# Designing a minibinder for NADH-quinone oxidoreductase subunit E

The target is bacterial NADH-quinone oxidoreductase subunit E, part of respiratory complex I; the sequence here may cover just one domain. The site is a largely helical, nonpolar patch bordered by loops and glutamates.

Target sequence: MGKRTRQAESVTERVPQLAAPYVQAVAEALERHGEQPGALLPVLHAIQDALGFVPEGAVAPIAEALNLTRADVHGVVSFYHEFRRTPPARHSLRLCRAEACQAMGARALERHACERLGIHDDTHRSADGTIDFEPVYCLGNCALAPAGLVDGELRGRLTPKALDTVIDAMRADCRNIA

Starting binder: GRREEFLEEFYEFIKSLAFKSLSPSELEELEDKFDEFLEDFENAKNDEEEEEAYEEFLYFMILFLVKILRKRRQ

A model of the two together, with the target as the first chain:
């Protein structure tokens, strides 16, 4: 009687400690891309497309599968800013730091957002963990300064009150998830 | 507790991905590695050793699944 088999047939209850979805995503990325020249970036992009980030636990098997060192893999993940190393928060708020936006008071907006989100150091996540808060540098639409991205959607002419409304909506959405 | 949770997730994983294509020897290999993981996890002295056991099992699982998927590519 050493092992249970077939006891969970009727109801799917997830045990997150084995993290089966990320094992599957990493293995599929390696199978699909891992035998071609220059495989590392395609593998990393496939993993991030599937999971939203590159798990730290993926570095060693990627290195082994691609005949690279762990330092090689870690170096690439760290060098390219589009790769995330932690799961994204449910919501994302980015404020533009381009010169046109700074001339229109973007630094004061950033201070206001940090106070509102409880960010008191150089971290990029609200104190309650629900909102990623990061800069963005070129939106290509300085006529709408100060601008930002609200869950990836461009918003222009942002004010502290507009930010409060956005942050309140994001937090309300997170509270409705059990 | 946690042993039963690991067992349930392990067999759901086998059922979803590997059940249809594992040979008897491949299934035995996977089960032996899972038992090794359970022993290491349960004997761990602190959170760091638990995490290490878990990461070693995930490392094995990823590479094992790559091998299985390559066979299915036929």
């Amino acid at each position: 009687m050493g092992k249970r088999t077939r006891q969970a047939e009727s109801v799917t209850e997830r045990v997150p400690q084995l993290a089966a979805p990320y094992v599957q995503a990493v293995a599929e990325a390696l199978e699909r891309h891992g035998e071609q020249p220059g495989a590392l970036l395609p593998v990393l992009h496939a993993i991030q497309d599937a999971l939203g980030f590159v798990p730290e636990g993926a570095v060693a098997p990627i290195a082994e599968a691609l005949n690279l060192t762990r330092a090689d893999v870690h170096g690439v993940v760290s060098f390219y800013h589009e790769f995330r190393r932690t799961p994204p928060a449910r919501h994302s708020l980015r404020l533009c730091r381009a010169e046109a936006c700074q001339a229109m008071g973007a630094r004061a907006l950033e201070r206001h957002a940090c106070e509102r989100l409880g960010i008191h150091d150089d971290t990029h996540r609200s104190a309650d963990g629900t909102i990623d808060f990061e800069p963005v540098y070129c939106l290509g639409n300085c006529a709408l300064a100060p601008a930002g991205l609200v869950d990836g959607e461009l918003r222009g002419r942002l004010t502290p009150k507009a930010l409060d409304t956005v942050i309140d909506a994001m937090r309300a959405d997170c509270r409705n998830i059990a | 507790g946690r042993r039963e949770e690991f067992l349930e997730e392990f067999y759901e994983f086998i059922k979803s991905l590997a059940f249809k294509s594992l040979s008897p020897s491949e299934l035995e290999e996977l089960e032996d590695k899972f038992d090794e993981f359970l022993e290491d996890f349960e004997n761990a002295k602190n959170d760091e050793e638990e995490e290490e056991a878990y990461e070693e099992f995930l490392y094995f699982m990823i590479l094992f699944l790559v091998k299985i998927l390559r066979k299915r590519r036929q």

All structures and outcomes here are predicted by a model, and none has been checked by experiment. Each candidate edits the template, meaning the best binder so far, and is compared with it. The starting binder meets the target through its first and third helices.

## Candidate 1

Q: Binder Arg73, on the third helix, forms salt bridges with target Glu31 and Glu35. What does changing arginine 73 to glutamate do?

A: Predicted affinity decreases. Both bridges vanish, and the new negative charge sits near target Glu31, probably repelling it.

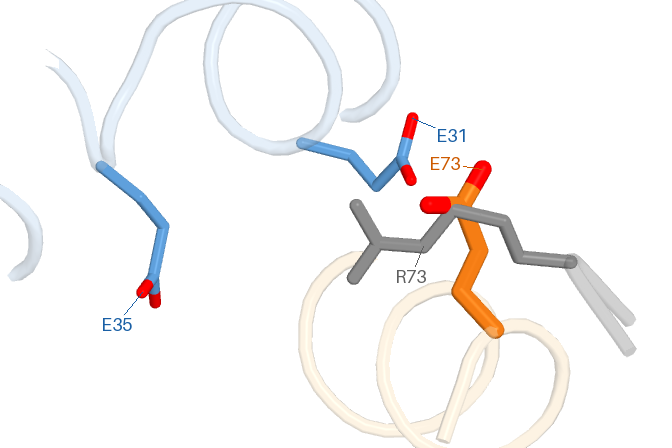
Arginine 73 (old, gray) to glutamate (new, orange), with target Glu31 and Glu35 (blue). Dashes in these pictures mark polar contacts in a single prediction; a bond that most other predictions lack is treated as absent in the text.

## Candidate 2

Q: Binder Leu58, on the same helix, rests against target Tyr22. How does leucine 58 to tyrosine fare?

A: It is disfavored by the calculation. No reliable binding arrangement emerges; the larger ring may not fit.

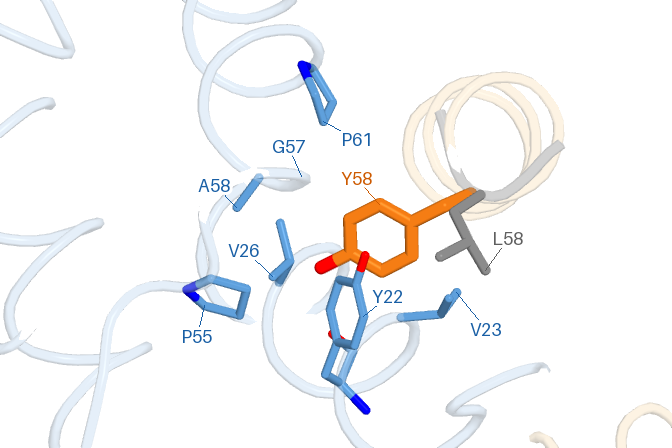
Leucine 58 to tyrosine, overlaid on the template's pose near target Tyr22 and Val23.

## Candidate 3

Q: Neighboring binder Tyr59 touches target Ala60, Pro61 and Glu64. What follows from tyrosine 59 to histidine?

A: Predicted affinity increases, and this becomes the template. Histidine keeps the alanine and proline contacts and hydrogen-bonds to target Glu64. The binder shifts, letting its Arg73 bond to the backbone of target Glu31. Both bonds plausibly help.

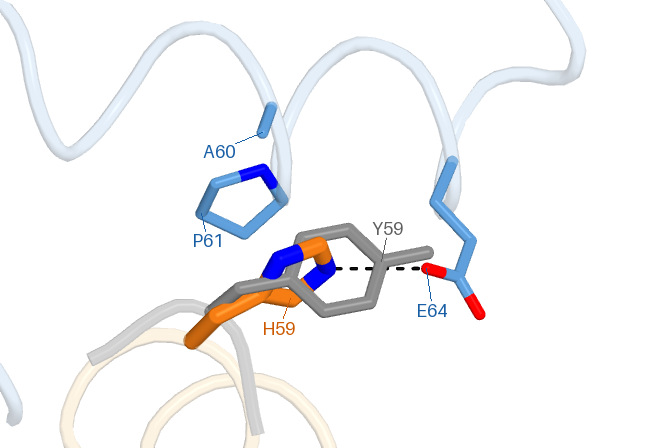
Tyrosine 59 to histidine, with target Ala60, Pro61 and Glu64.

## Candidate 4

Q: Binder Phe13 touches target Val23, binder Ile62 meets target Val23, Val26 and Pro61, and binder Glu50 and Glu55 are peripheral. What comes of phenylalanine 13 to isoleucine, glutamate 50 to aspartate, glutamate 55 to tyrosine and isoleucine 62 to histidine?

A: The set is computed to be highly unfavorable, and its placement is uncertain. Polar histidine on a nonpolar patch is one possible cause.

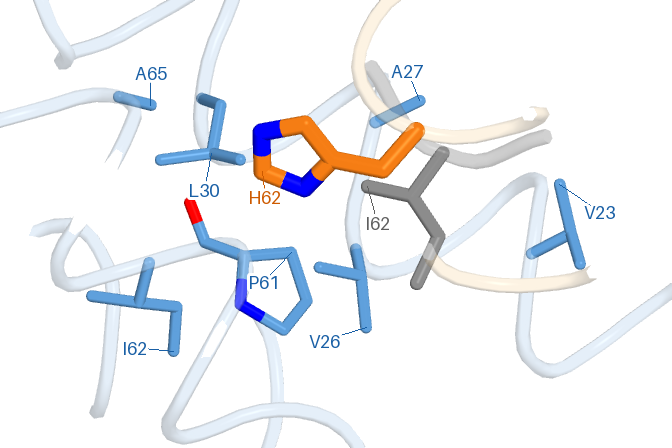
Isoleucine 62 to histidine, overlaid on the template's pose near target Val23, Val26 and Pro61.

## Candidate 5

Q: Binder Leu69 lies against target Ala27, Glu28 and Glu31. What about leucine 69 to methionine?

A: Predicted affinity is about the same, so the template stays. Methionine, similarly sized and nonpolar, touches the same residues, although the binder shifts.

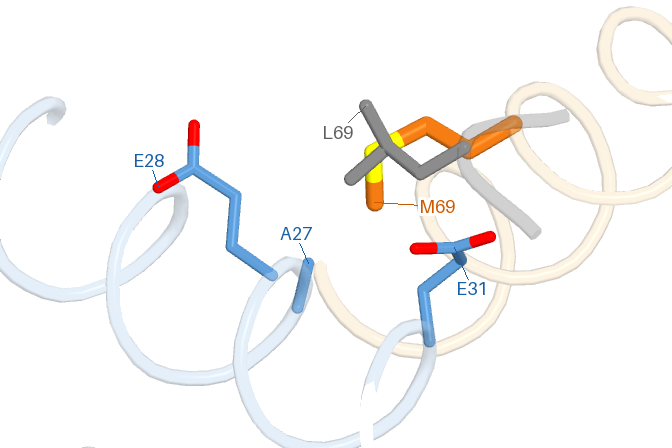
Leucine 69 to methionine, with target Ala27, Glu28 and Glu31.

## Candidate 6

Q: What results from tyrosine 54 to methionine, leucine 58 to histidine, isoleucine 62 to leucine and arginine 73 to methionine? The originals contact, respectively, the target's Val15, its Tyr22, its Val23 patch and its Glu31/Glu35 pair.

A: The candidate is predicted to bind far more weakly and cannot be placed reliably. Disturbed packing and the lost positive charge may both contribute.

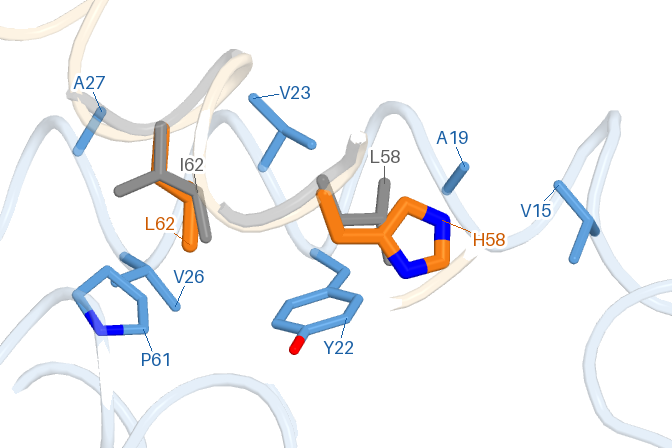
Isoleucine 62 to leucine and leucine 58 to histidine, overlaid on the template's pose near target Tyr22 and Val23.

## Candidate 7

Q: Binder Leu65 contacts target Gln24 and Ala27. How does leucine 65 to phenylalanine compare?

A: The calculation shows no clear preference, and leucine stays. The binder shifts and the ring only grazes target Val23 and Ala27, so its bulk apparently adds little.

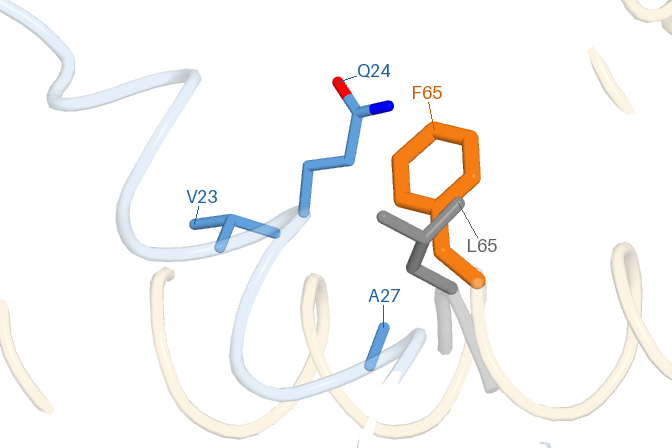
Leucine 65 to phenylalanine, with target Val23, Gln24 and Ala27.

## Candidate 8

Q: Binder Leu69 still meets target Ala27, Glu28 and Glu31. What does leucine 69 to phenylalanine do?

A: Predicted affinity decreases. Those contacts persist and binder Tyr54 gains a backbone hydrogen bond, but binder Arg73 loses one and binder Leu65 leaves target Gln24. Unlike methionine, the rigid ring may be too bulky here.

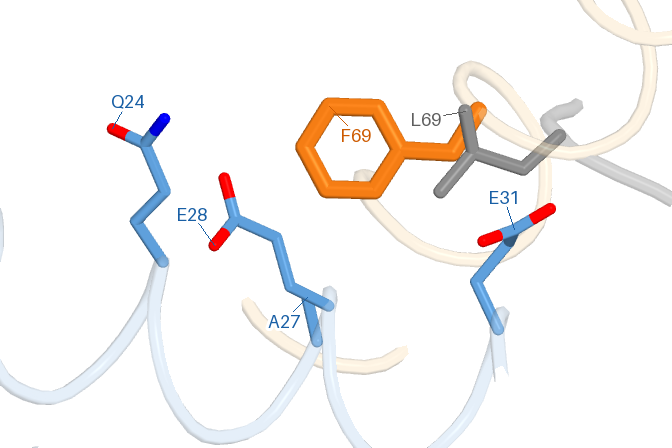
Leucine 69 to phenylalanine, with target Gln24, Ala27, Glu28 and Glu31.

## Candidate 9

Q: Binder Ile62 sits among target Val23, Val26 and Pro61. What about isoleucine 62 to arginine?

A: The calculation strongly disfavors it and finds no dependable pose. A long, charged side chain probably cannot settle among these nonpolar residues.

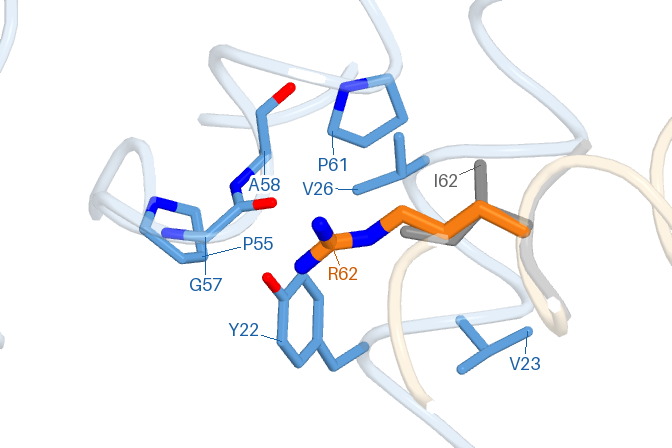
Isoleucine 62 to arginine, overlaid on the template's pose near target Val23, Val26 and Pro61.

## Candidate 10

Q: Binder Glu9 contacts target Pro16 and the Gln17 backbone, binder Glu55 is peripheral, and binder Leu65 and Val66 together cover target Gln24, Ala27 and Leu30. How do glutamate 9 to leucine, glutamate 55 to phenylalanine, leucine 65 to proline and valine 66 to threonine fare?

A: Predicted affinity decreases sharply, leaving the contacts uncertain. Proline may break the third helix, though its effect is not isolated.

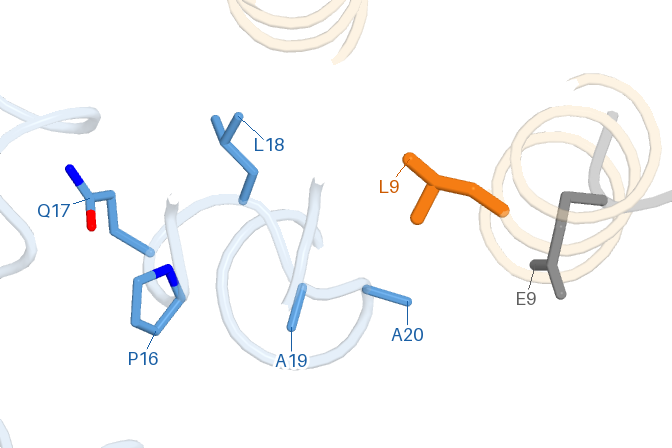
Glutamate 9 to leucine, with target Pro16, Gln17 and Leu18.

## Candidate 11

Q: Binder Glu51 brushes target Thr12. What follows from glutamate 51 to serine?

A: The edit is computed to be roughly neutral and is not kept. In a shifted pose, serine just reaches target Arg14, suggesting a marginal position.

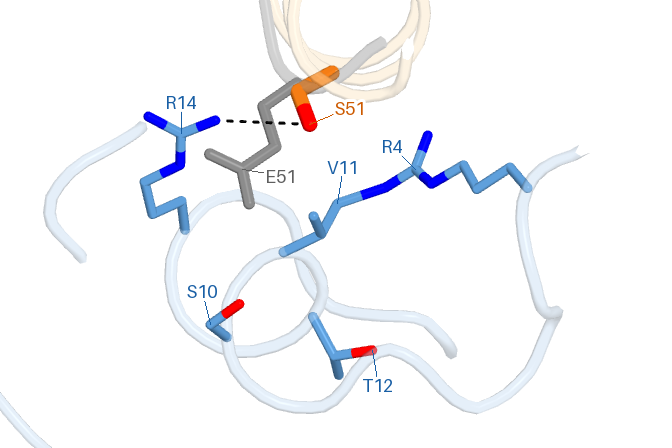
Glutamate 51 to serine, with target Thr12 and Arg14.

## Candidate 12

Q: What comes of phenylalanine 6 to aspartate, phenylalanine 13 to tyrosine, glutamate 50 to aspartate and arginine 70 to serine? The phenylalanines touch target Val15 and Val23, the glutamate skims target Thr12, and the arginine bonds to target Glu35 and the Leu30 backbone.

A: Predicted affinity hardly changes, and the template stands. The binder moves: its Tyr13 meets target Pro16 and Ala20, and its Phe37 and Phe41 reach target Val11. This packing may offset the lost salt bridges to target Glu35.

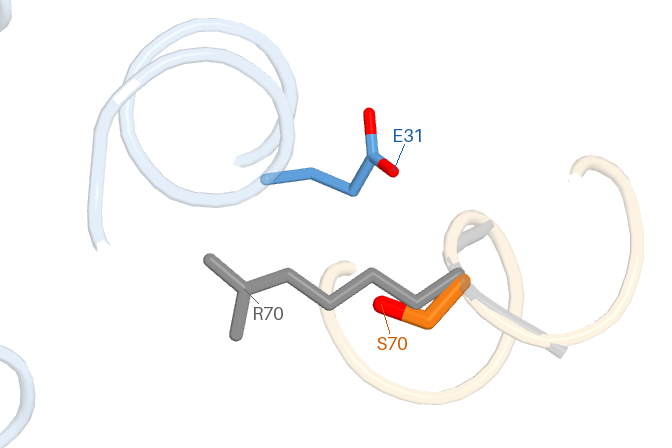
Arginine 70 to serine near target Glu31, with the old binder overlaid on the new pose.

## Candidate 13

Q: Binder Ile62 contacts target Val23, Val26 and Pro61. What does isoleucine 62 to glutamate do?

A: Much weaker binding is predicted, with no trustworthy placement. Both charges are disfavored here, probably because burying either strips away water without supplying a partner.

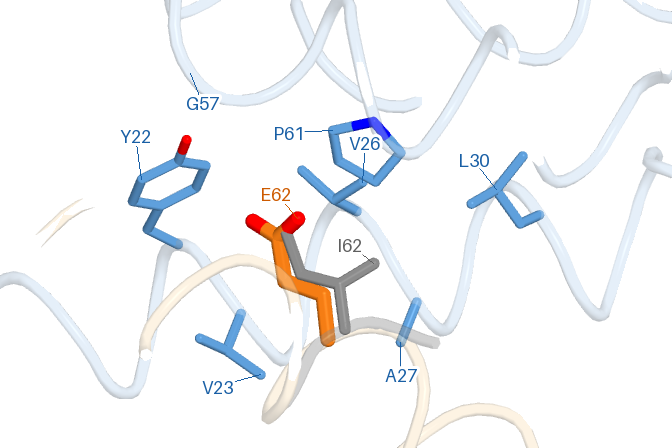
Isoleucine 62 to glutamate, overlaid on the template's pose near target Val23, Val26 and Pro61.

## Candidate 14

Q: Binder Phe13, on the first helix, touches target Val23. How does phenylalanine 13 to methionine fare?

A: It is favored by the calculation and enters the template. Methionine contacts target Leu18 and Ala20, while binder Ile62 gains target Tyr22 and binder Leu65 loses target Gln24. A flexible nonpolar chain may follow this surface more easily.

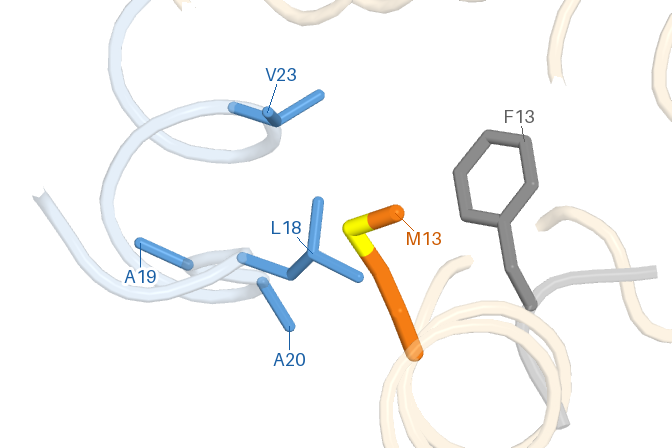
Phenylalanine 13 to methionine, with target Leu18, Ala20 and Val23.

## Candidate 15

Q: Binder Phe6 now touches target Val11, binder Leu7 has no steady partner, binder Phe10 grazes target Leu18, and binder Glu50 pairs with target Arg14. What results from phenylalanine 6 to glutamate, leucine 7 to glycine, phenylalanine 10 to valine and glutamate 50 to alanine?

A: The candidate is predicted to bind more tightly and becomes the template. Binder Glu6 meets target Leu18 and hydrogen-bonds to the Ala19 backbone, and binder Val10 covers target Ala19, Ala20 and Val23. Binder Met13 moves onto target Val23 and Gln24, while binder Glu55 takes over the salt bridge. Smaller side chains may let the first helix reseat, but no single edit can be credited.

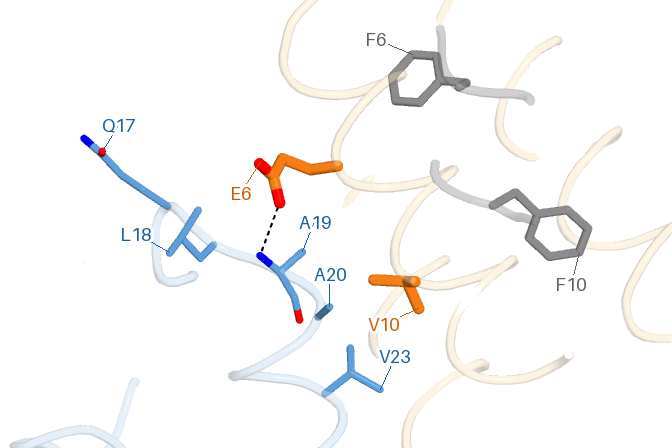
Phenylalanine 6 to glutamate and phenylalanine 10 to valine near target Leu18, Ala19 and Val23, with the old binder overlaid on the new pose.

## Candidate 16

Q: Binder Met13 and Ile62 flank target Val23, and binder Arg70 and Arg73 pair with target Glu35 and Glu31. What about methionine 13 to glutamine, isoleucine 62 to valine, arginine 70 to lysine and arginine 73 to valine?

A: Together they are computed to be very unfavorable. Glutamine retains only target Ala20, and binder Val62 misses target Tyr22. Lysine keeps its salt bridge, but those to target Glu31 and Arg14 disappear. The losses probably add up.

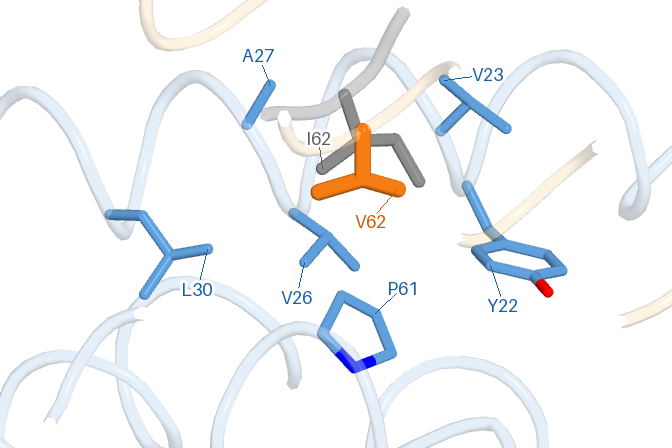
Isoleucine 62 to valine, with target Tyr22, Val23, Val26 and Pro61.

## Candidate 17

Q: Binder Glu6 contacts target Leu18 and Ala19, and binder Leu58 contacts target Val15, Ala19, Tyr22 and Val23. What follows from glutamate 6 to glutamine and leucine 58 to glutamate, plus serine 21 to valine and asparagine 46 to serine in loops off the interface?

A: Predicted affinity decreases greatly. Binder Glu58 hydrogen-bonds to target Tyr22 but gives up leucine's other partners, a plausible cause. Binder Met13 also loses packing, and the bridge to target Arg14 breaks.

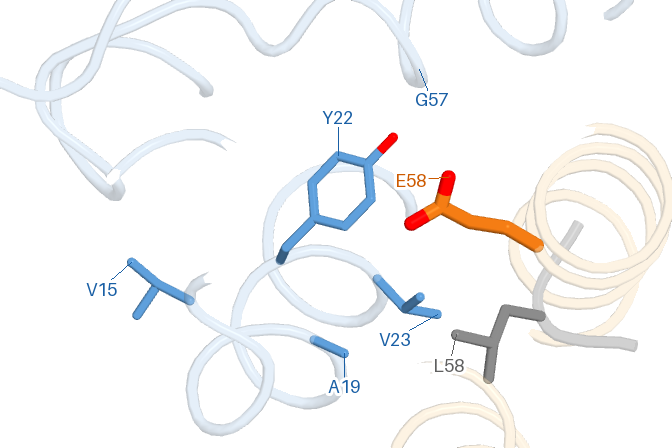
Leucine 58 to glutamate, with target Val15, Ala19, Tyr22 and Val23.

## Candidate 18

Q: Binder Glu55 touches target Val15 and forms a salt bridge with target Arg14. How does glutamate 55 to aspartate compare?

A: Predicted affinity holds steady, and the template is retained. The shorter acid loses the valine contact but keeps the bridge, which may be what matters.

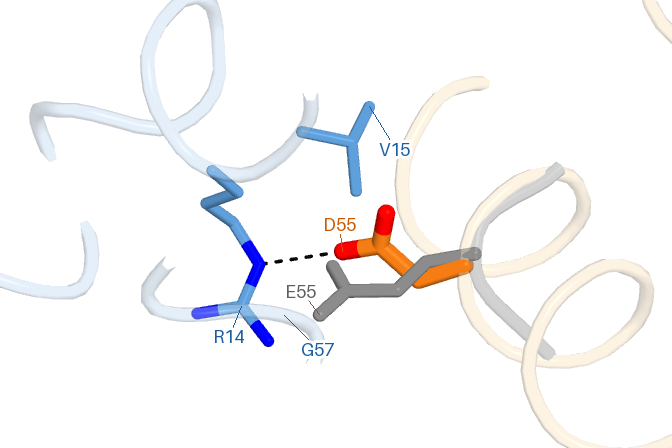
Glutamate 55 to aspartate, with target Arg14 and Val15.

## What this target wants

The best design is candidate 15, which also carries the edits of candidates 3 and 14. It is predicted to bind far more tightly than the starting binder, with a confidently modelled interface.

Final binder: GRREEEGEEVYEMIKSLAFKSLSPSELEELEDKFDEFLEDFENAKNDEEAEEAYEEFLHFMILFLVKILRKRRQ

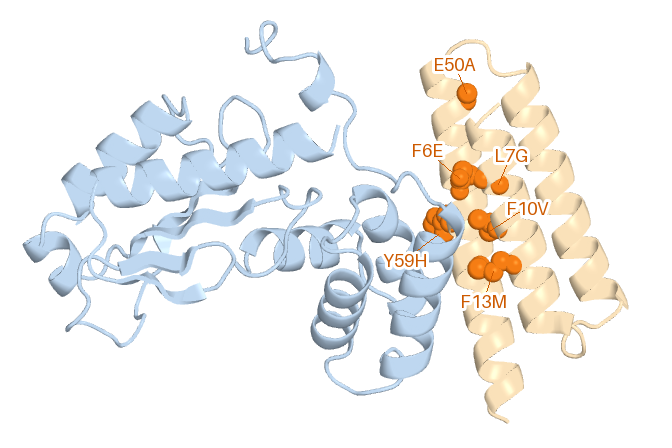
The final complex, with the target pale blue, the binder pale orange and side chains changed from the start as orange spheres.

The predictions favor an aliphatic stripe on the binder's third helix. Its Leu58 and Ile62 cover the patch around target Tyr22 and Val23, and its Leu63, Leu65, Val66 and Leu69 extend the contact. On the binder's first helix, Met13 is preferred to phenylalanine, while Glu6 and Val10 are supported only as part of a group of edits.

At the rim, the predictions favor complementary polar groups: binder His59 for target Glu64, binder Arg73 for target Glu31, and either acid at binder position 55 for target Arg14. Binder Arg70 pairs with target Glu35, though one combination replaces it at no net cost. In the binder, they argue against charge at 62, tyrosine and probably polar residues at 58, phenylalanine at 69, an acid at 73, and probably proline within the third helix.